Interviewer: The target is the sulfur relay protein TusC/DsrF from Halotalea alkalilenta, possibly a single domain of it.

Its sequence is: MPDTPVSLLIVVRHAPHGTSWLREALDLALVGATFGCEVALHFCDEGVMALVEGQGAGALGQKGTAPTLDVLALYDIERLYVDEASLSERGLDTEALAHEVEFAELAELVREYDRVFTF

The starting design, a 65-residue minibinder, is: SEFEEELEENARPVMERLIDKLVKRLGYDEEKLRKFFNSVDFEKVFPYFSFNDDIIIELLEVIFQ

Predicted complex (target, then binder):
Amino acid sequence: MPDTPVSLLIVVRHAPHGTSWLREALDLALVGATFGCEVALHFCDEGVMALVEGQGAGALGQKGTAPTLDVLALYDIERLYVDEASLSERGLDTEALAHEVEFAELAELVREYDRVFTF
Amino acid sequence: SEFEEELEENARPVMERLIDKLVKRLGYDEEKLRKFFNSVDFEKVFPYFSFNDDIIIELLEVIFQ
Repeated sequence: MPDTPVSLLIVVRHAPHGTSWLREALDLALVGATFGCEVALHFCDEGVMALVEGQGAGALGQKGTAPTLDVLALYDIERLYVDEASLSERGLDTEALAHEVEFAELAELVREYDRVFTF
Repeated sequence: SEFEEELEENARPVMERLIDKLVKRLGYDEEKLRKFFNSVDFEKVFPYFSFNDDIIIELLEVIFQ
């Protein structure tokens, strides 16, 4: 085992509607956290729609189907980032979002993580 | 409980498949791998598991390097 936790950045670029991209990203995040990694997520492009109330894969709120963004905190995954330009291009600001996030440029953020997965 | 037994039974084949691939594909020490998988709560995340083994193997390669 390494002396420091492996750090993972999970980038969500695809919209949650009609695909399994968000669910797969969340599954990987939970597995990573269980394996002892430090996990963060970054939402950009159409992926920012996952942060809007009622738009994410877990918007249906059904247990046993797919994790919701709310489950991330149970696994101590609290670092959620968003691309500011992606919000602005869609007429959104952080007040439109159902989750607390921090602005970060993806290009700068990827330098801080050992591994980056894109969904 | 009956629910917990079902989760363990469903998760075990996946765990064994991952261990087998890592040993055969990457030459990992089977005893070290089993110790790692026993130390994590793999069964708790298994119900949320929907992607293929290759992503998990890639993640484990990062962790073990």

What is the site like?

Designer: It spans helices and strands. The target's helices offer hydrophobic Leu28, Leu30, Val31 and Phe35, along with Glu24, Asp27, Thr34 and Tyr75, while its strands add Leu8, Arg115, Phe117 and Phe119. All structures and outcomes here are computed predictions, with no experimental check.

Interviewer: Is binding up, down or flat after V62A, in the binder's fourth helix?

Designer: Flat, by prediction. Ala62 rests against the target's Arg115, but the starting design has no reliable bound position, so there are no earlier contacts to compare. The start remains the parent, the best design so far and the one each mutation is made on.

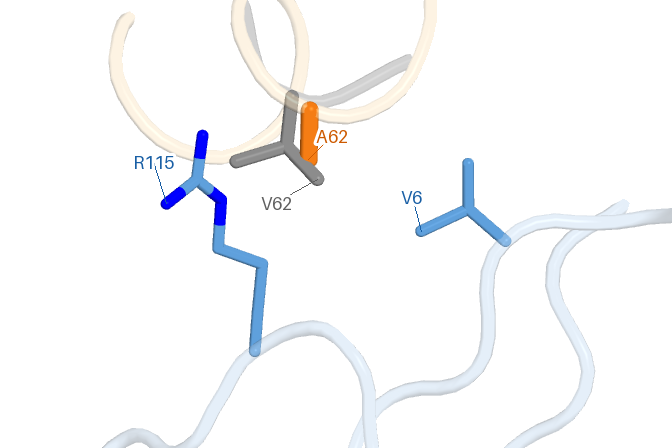
V62A beside target Val6 and Arg115, with the old side chain gray, the new one orange and target residues blue. Here and below, any dashes link polar atoms that lie close in one sampled model; the text follows the consensus of the predictions, so the two can differ.

Interviewer: Would L59M, in the same helix, be a step backward?

Designer: Yes, predicted binding worsens. Methionine is more flexible than branched leucine, but neither parent nor mutant is placed on the target with confidence, so contacts cannot explain the drop. Leu59 stays.

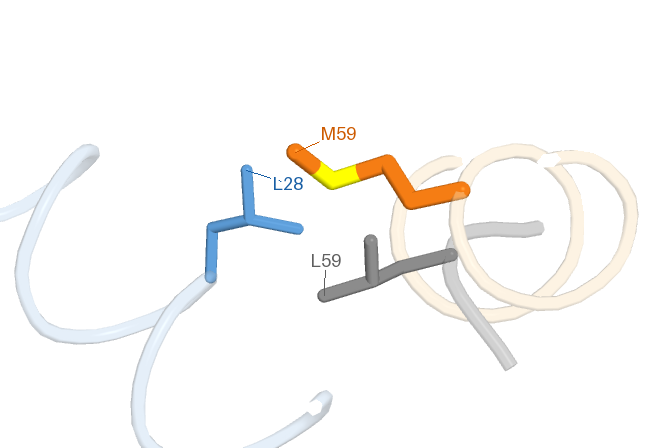
L59M near target Leu28, with the old binder laid onto the new pose.

Interviewer: How does binding shift, if at all, with the loop mutation V45T?

Designer: It shifts far upward in the prediction. The binder now has a defined pose, with Thr45 against the target's Tyr75. Threonine keeps valine's branched shape but trades a methyl for a hydroxyl, which may better suit a partly exposed spot beside tyrosine, although no hydrogen bond appears. This mutant becomes the parent.

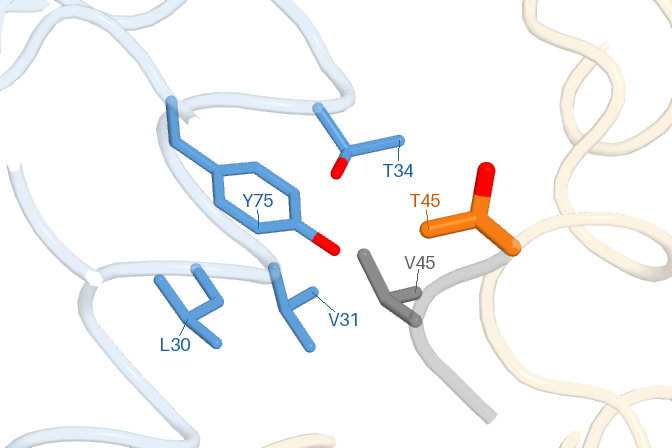
V45T with target Leu30, Val31, Thr34 and Tyr75.

Interviewer: What's I57F, in the fourth helix, likely to do to binding?

Designer: Likely diminish it, and greatly. Neither residue keeps a steady hold on the target, but other contacts change. Binder Leu59 leaves target Val31, and binder Val62 replaces Ile63 against target Val6. The binder's Phe49 and Phe64 reach the target's Asp27 and Phe35, respectively. The bulky ring may alter how the helix sits.

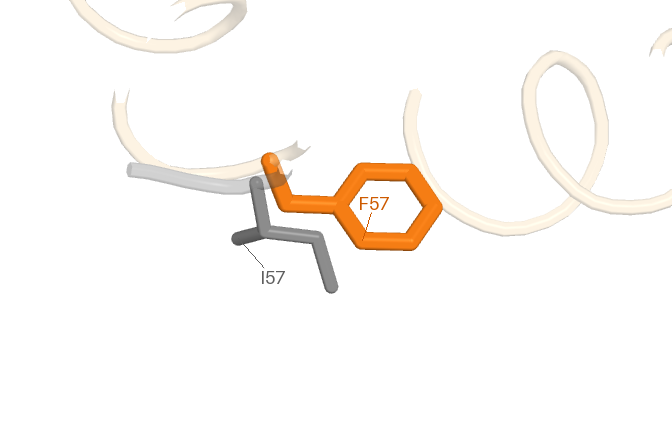
I57F, with no target residue close enough to be drawn.

Interviewer: With Thr45 in place, is the effect of V62A on affinity positive, negative or null?

Designer: Negative, as modelled. Alanine meets the target's Arg115 just as valine does, but the binder's Leu59 and Ile63 lose the target's Val31 and Val6, while binder Phe64 gains target Phe35. The smaller side chain may let the helix settle less favorably in this parent, which keeps Val62.

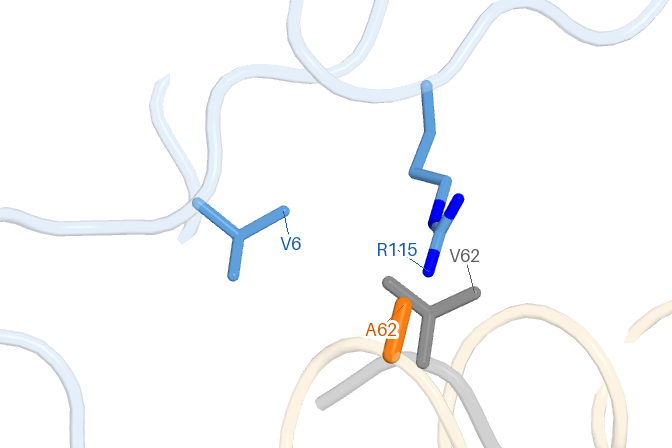
V62A with target Val6 and Arg115.

Interviewer: Up, down or flat: binding after L60F?

Designer: Far down, by prediction. Leu60, in the fourth helix, lies against the target's Phe35, whereas the mutant has no dependable pose. Two aromatic rings can pair well, but this space probably fits leucine and cannot take a larger, rigid ring.

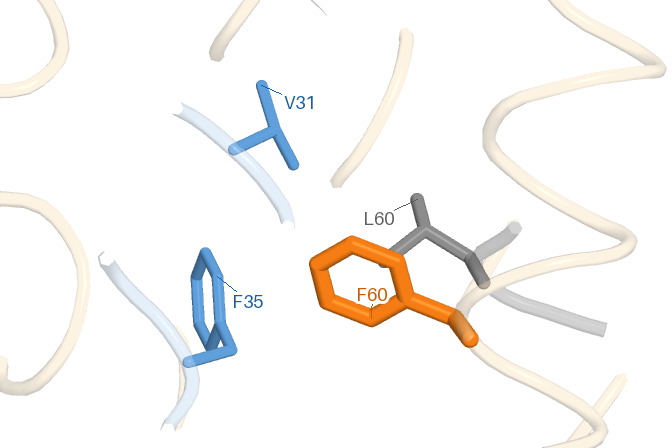
L60F beside target Val31 and Phe35.

Interviewer: Would E58I set this binder back?

Designer: Yes, predicted binding worsens sharply. Glu58, also in the fourth helix, leans on the target's Phe117, and with isoleucine the whole placement becomes uncertain. Glutamate can lay its carbon stem on a ring while its charged tip stays in water, an arrangement that isoleucine cannot copy and that may matter here.

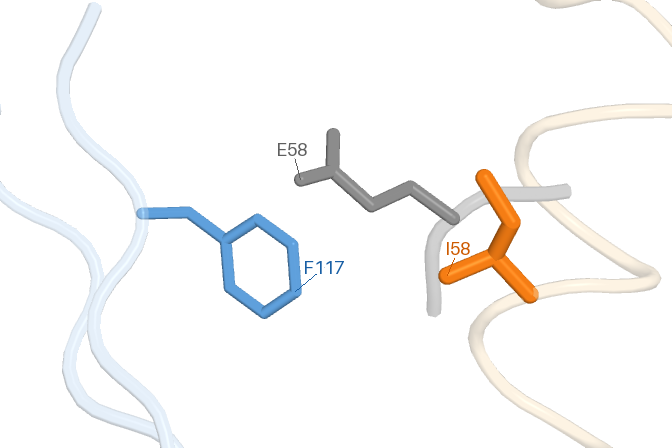
E58I beside target Phe117.

Interviewer: Can you tell me how binding shifts with E58P instead?

Designer: It shifts steeply downward in the model. Proline still touches target Phe117, but the binder moves. Its Phe37 loses target Phe35, and its Val40 and Phe46 lose target Thr34. In exchange, binder Phe46 meets target Asp27, and binder Tyr48 contacts target Arg23 and makes a backbone hydrogen bond to that same aspartate. Proline lacks the amide hydrogen that helices rely on, so distortion is a plausible cause.

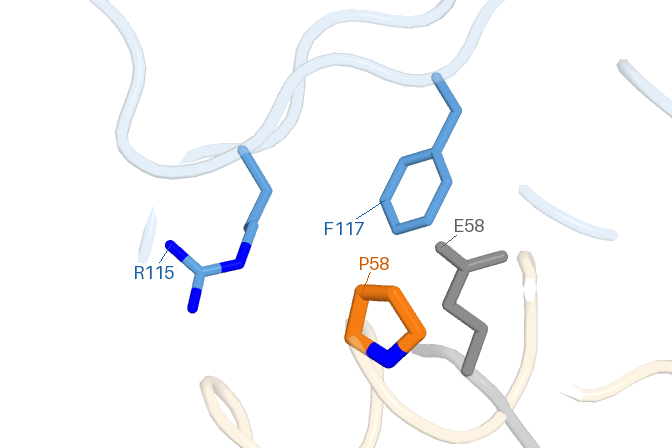
E58P with target Arg115 and Phe117.

Interviewer: What's the loop mutation F49M likely to do?

Designer: Likely enhance binding. Neither Phe49 nor Met49 makes a lasting contact with the target, so the contacts don't explain the predicted gain. A flexible side chain might be easier for the loop to accommodate. This mutant becomes the parent, now carrying V45T+F49M.

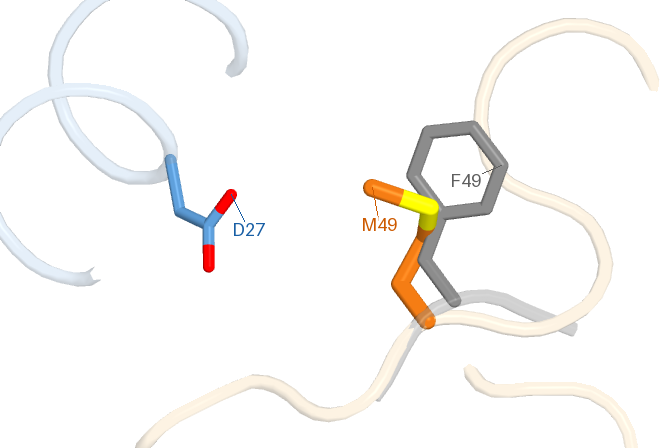
F49M near target Asp27.

Interviewer: Is the effect of Y28I on affinity positive, negative or null?

Designer: Strongly negative, as computed. This binder loop position has no stable target contact with either residue. Even so, binder Leu59 loses target Val31, binder Ile63 moves from target Val6 to Cys37, and binder Phe64 picks up target Phe35. The tyrosine may support the binder's own fold and so position the fourth helix.

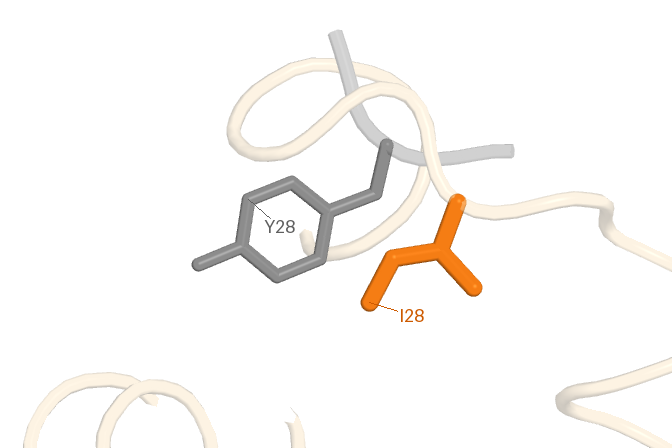
Y28I, with no target residue near enough to be shown.

Interviewer: After S50D, is binding up, down or flat?

Designer: Flat, in the prediction. Ser50, in a binder loop, only grazes the target's Arg23 and Asp27, and aspartate grazes Asp27 alone. Such glancing contact may be why the added negative charge matters so little. Binder Leu59 also reaches target Phe117, without evident benefit, and the parent is unchanged.

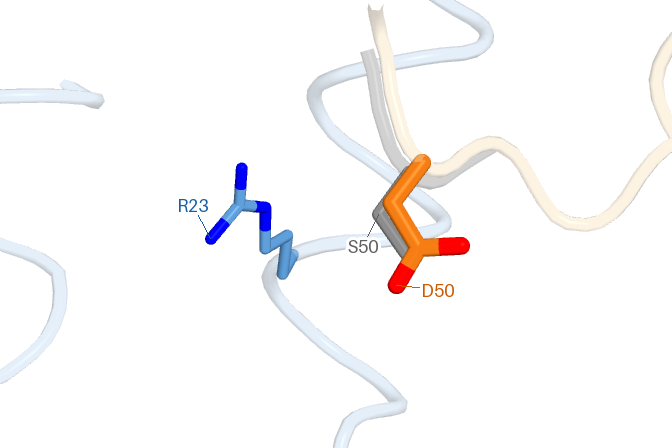
S50D near target Arg23.

Interviewer: Would V62A be a step backward now that the parent also has Met49?

Designer: No, the prediction is more like standing still. Alanine again keeps valine's contact with target Arg115. This time binder Leu59 and Ile63 hold on to their partners, and the latter adds target Cys37. The cost of trimming valine seems to depend on the rest of the binder. With nothing gained, Val62 stays.

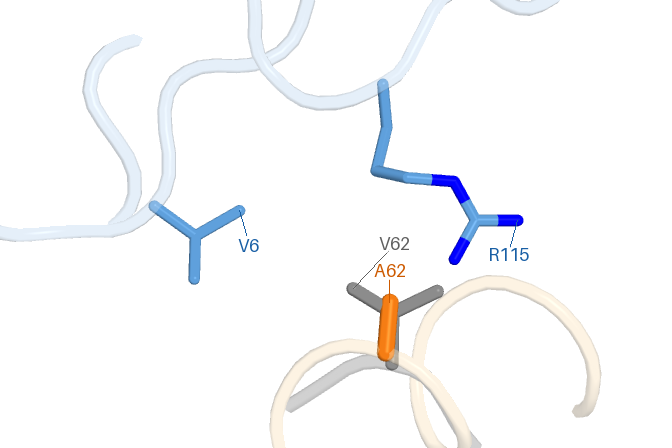
V62A next to target Val6 and Arg115.

Interviewer: Which way, if any, does binding shift with P47A?

Designer: Far downward, by prediction. Neither residue steadily touches the target, but the surrounding loop changes its contacts. Binder Phe42 loses target Val31 and Phe35. Binder Thr45 trades its packing against target Tyr75 for a hydrogen bond, and both touches and hydrogen-bonds to target Thr34. Proline's rigidity probably shapes this loop, and the new polar contacts apparently cannot replace the lost hydrophobic ones.

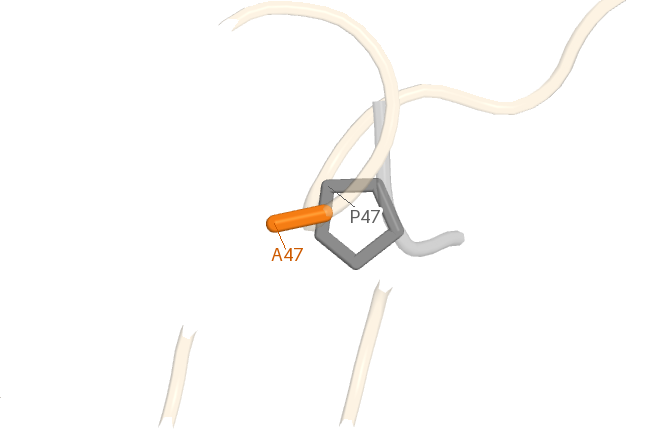
P47A, with no target residue within drawing range.

Interviewer: What's F42R, in the same loop, likely to do to binding?

Designer: Likely diminish it severely. Phe42 covers the target's Val31 and Phe35, and with arginine the model finds no convincing pose. Putting a charge on that hydrophobic patch would strip it of water with little in return, which probably explains the loss.

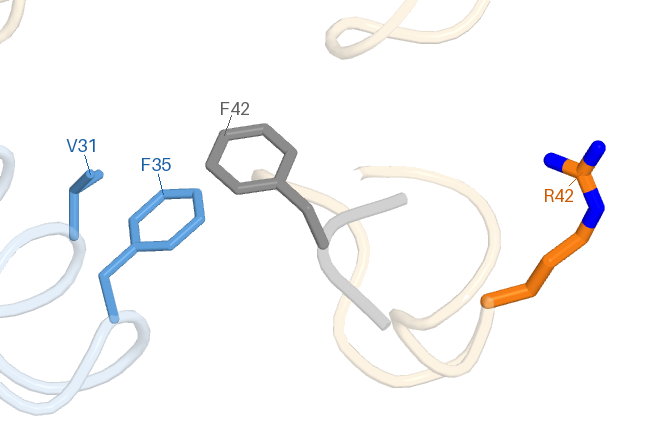
F42R with target Val31 and Phe35, the mutant laid onto the parent's pose.

Interviewer: Is V40M, in the third helix, positive, negative or null for affinity?

Designer: Negative, by a wide predicted margin. Methionine touches the target's Thr34 and Phe35, as valine does. However, binder Leu59 comes off target Val31, binder Ile63 swaps target Val6 for Cys37, and binder Phe64 meets target Phe35. The longer side chain may crowd this pocket and displace the fourth helix.

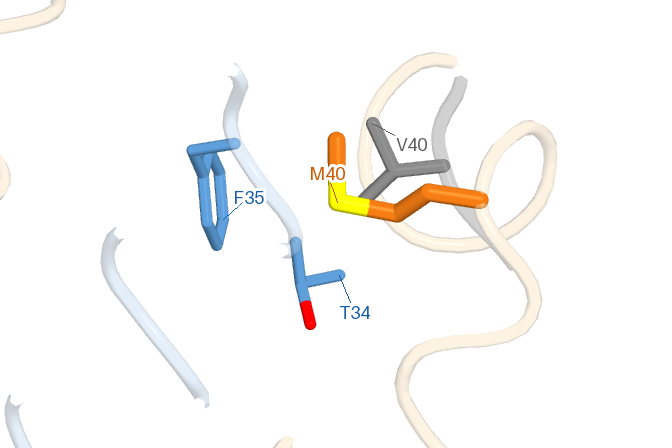
V40M beside target Thr34 and Phe35.

Interviewer: Binding after F46Y: up, down or flat?

Designer: Sharply down, as modelled. Phe46, in the binder's loop, nestles against the target's Leu30, Val31 and Thr34. Tyrosine keeps those contacts and adds hydrogen bonds to the target's Leu30 backbone and Thr34. Elsewhere, binder Met49, Leu59 and Ile63 gain contacts, but binder Asn52 loses its hydrogen bond to target Glu24. Making room for the hydroxyl may strain the loop, so extra contacts need not mean a better design.

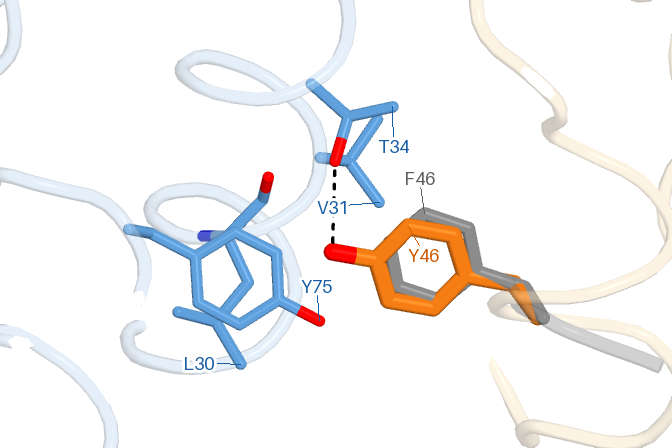
F46Y with target Leu30, Val31, Thr34 and Tyr75.

Interviewer: Would N52S be a step backward?

Designer: Yes, a large one for predicted binding. Asn52, in the loop, touches and hydrogen-bonds to the target's Glu24, while the shorter serine holds no steady contact. Binder Phe51 and Leu59 also lose target Val31, and binder Ile63 loses target Val6. New contacts, such as binder Met49 with target Asp27, don't compensate. Asparagine's reach may be what anchors this end of the loop.

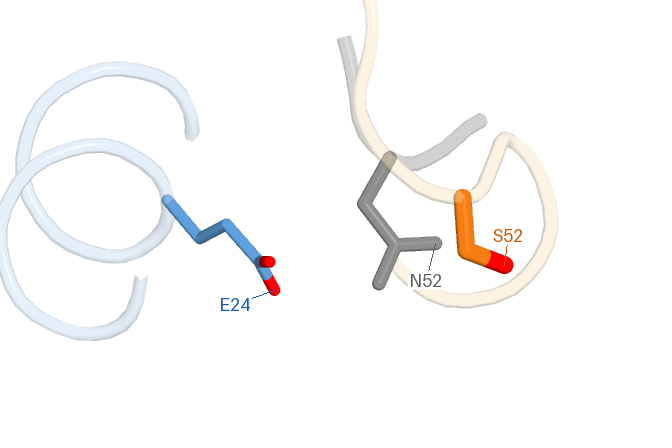
N52S near target Glu24.

Interviewer: How does binding shift, if at all, with E58K?

Designer: It doesn't shift appreciably in the prediction. Lysine only brushes target Phe117, where glutamate rests against it, and the parent stays. Since reversing the charge is tolerated, while isoleucine and proline fare badly in the earlier parent, the position seems to want a long, polar, helix-friendly residue of either charge.

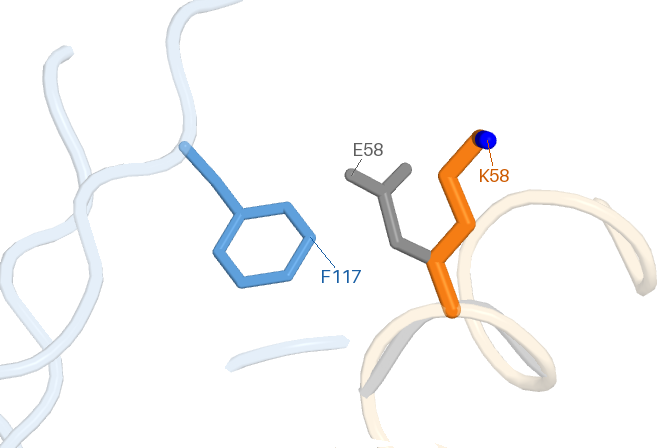
E58K beside target Phe117.

Interviewer: Which design is best overall?

Designer: The one carrying V45T+F49M, which has a confidently modelled interface and is predicted to bind far better than the start.

Its sequence is: SEFEEELEENARPVMERLIDKLVKRLGYDEEKLRKFFNSVDFEKTFPYMSFNDDIIIELLEVIFQ

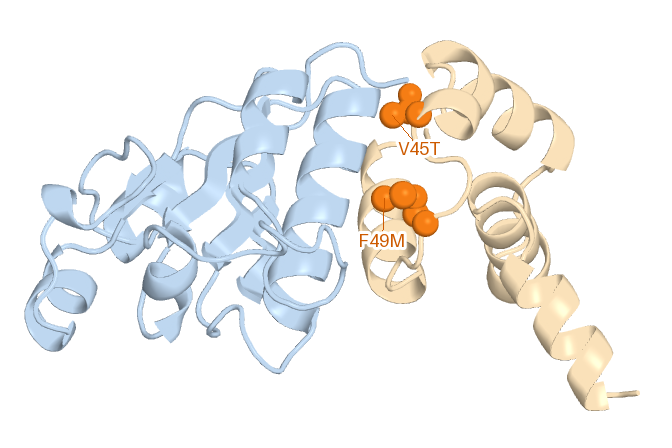
The final complex, with the target pale blue, the binder pale orange and the side chains changed by V45T+F49M as orange spheres.

Interviewer: What does this target want from a binder?

Designer: The predictions favor closely fitted hydrophobic side chains around the target's Val31, Thr34 and Phe35. The binder supplies aromatic rings at Phe36, Phe37, Phe42, Phe46 and Phe51, and aliphatic side chains at Val40 and Leu60. Its Ile55, Ile56, Leu59 and Ile63 extend that cover across the target's Leu28, Phe117, Phe119, Leu8 and Val6, though most of these roles rest on modelled contacts alone.

Around that core, the predictions favor binder Thr45 beside target Tyr75, binder Asn52 bonded to target Glu24, and a long charged residue at binder position 58. They also favor the binder's Tyr28, Pro47, Ile57 and Met49, despite their lack of steady target contact. Binder position 50 tolerates aspartate, while alanine at 62 is neutral at best.

The changes they disfavor in the binder are extra bulk at 40, 57 or 60, arginine at 42, a hydroxyl on the ring at 46, the shorter serine at 52, and isoleucine or proline at 58.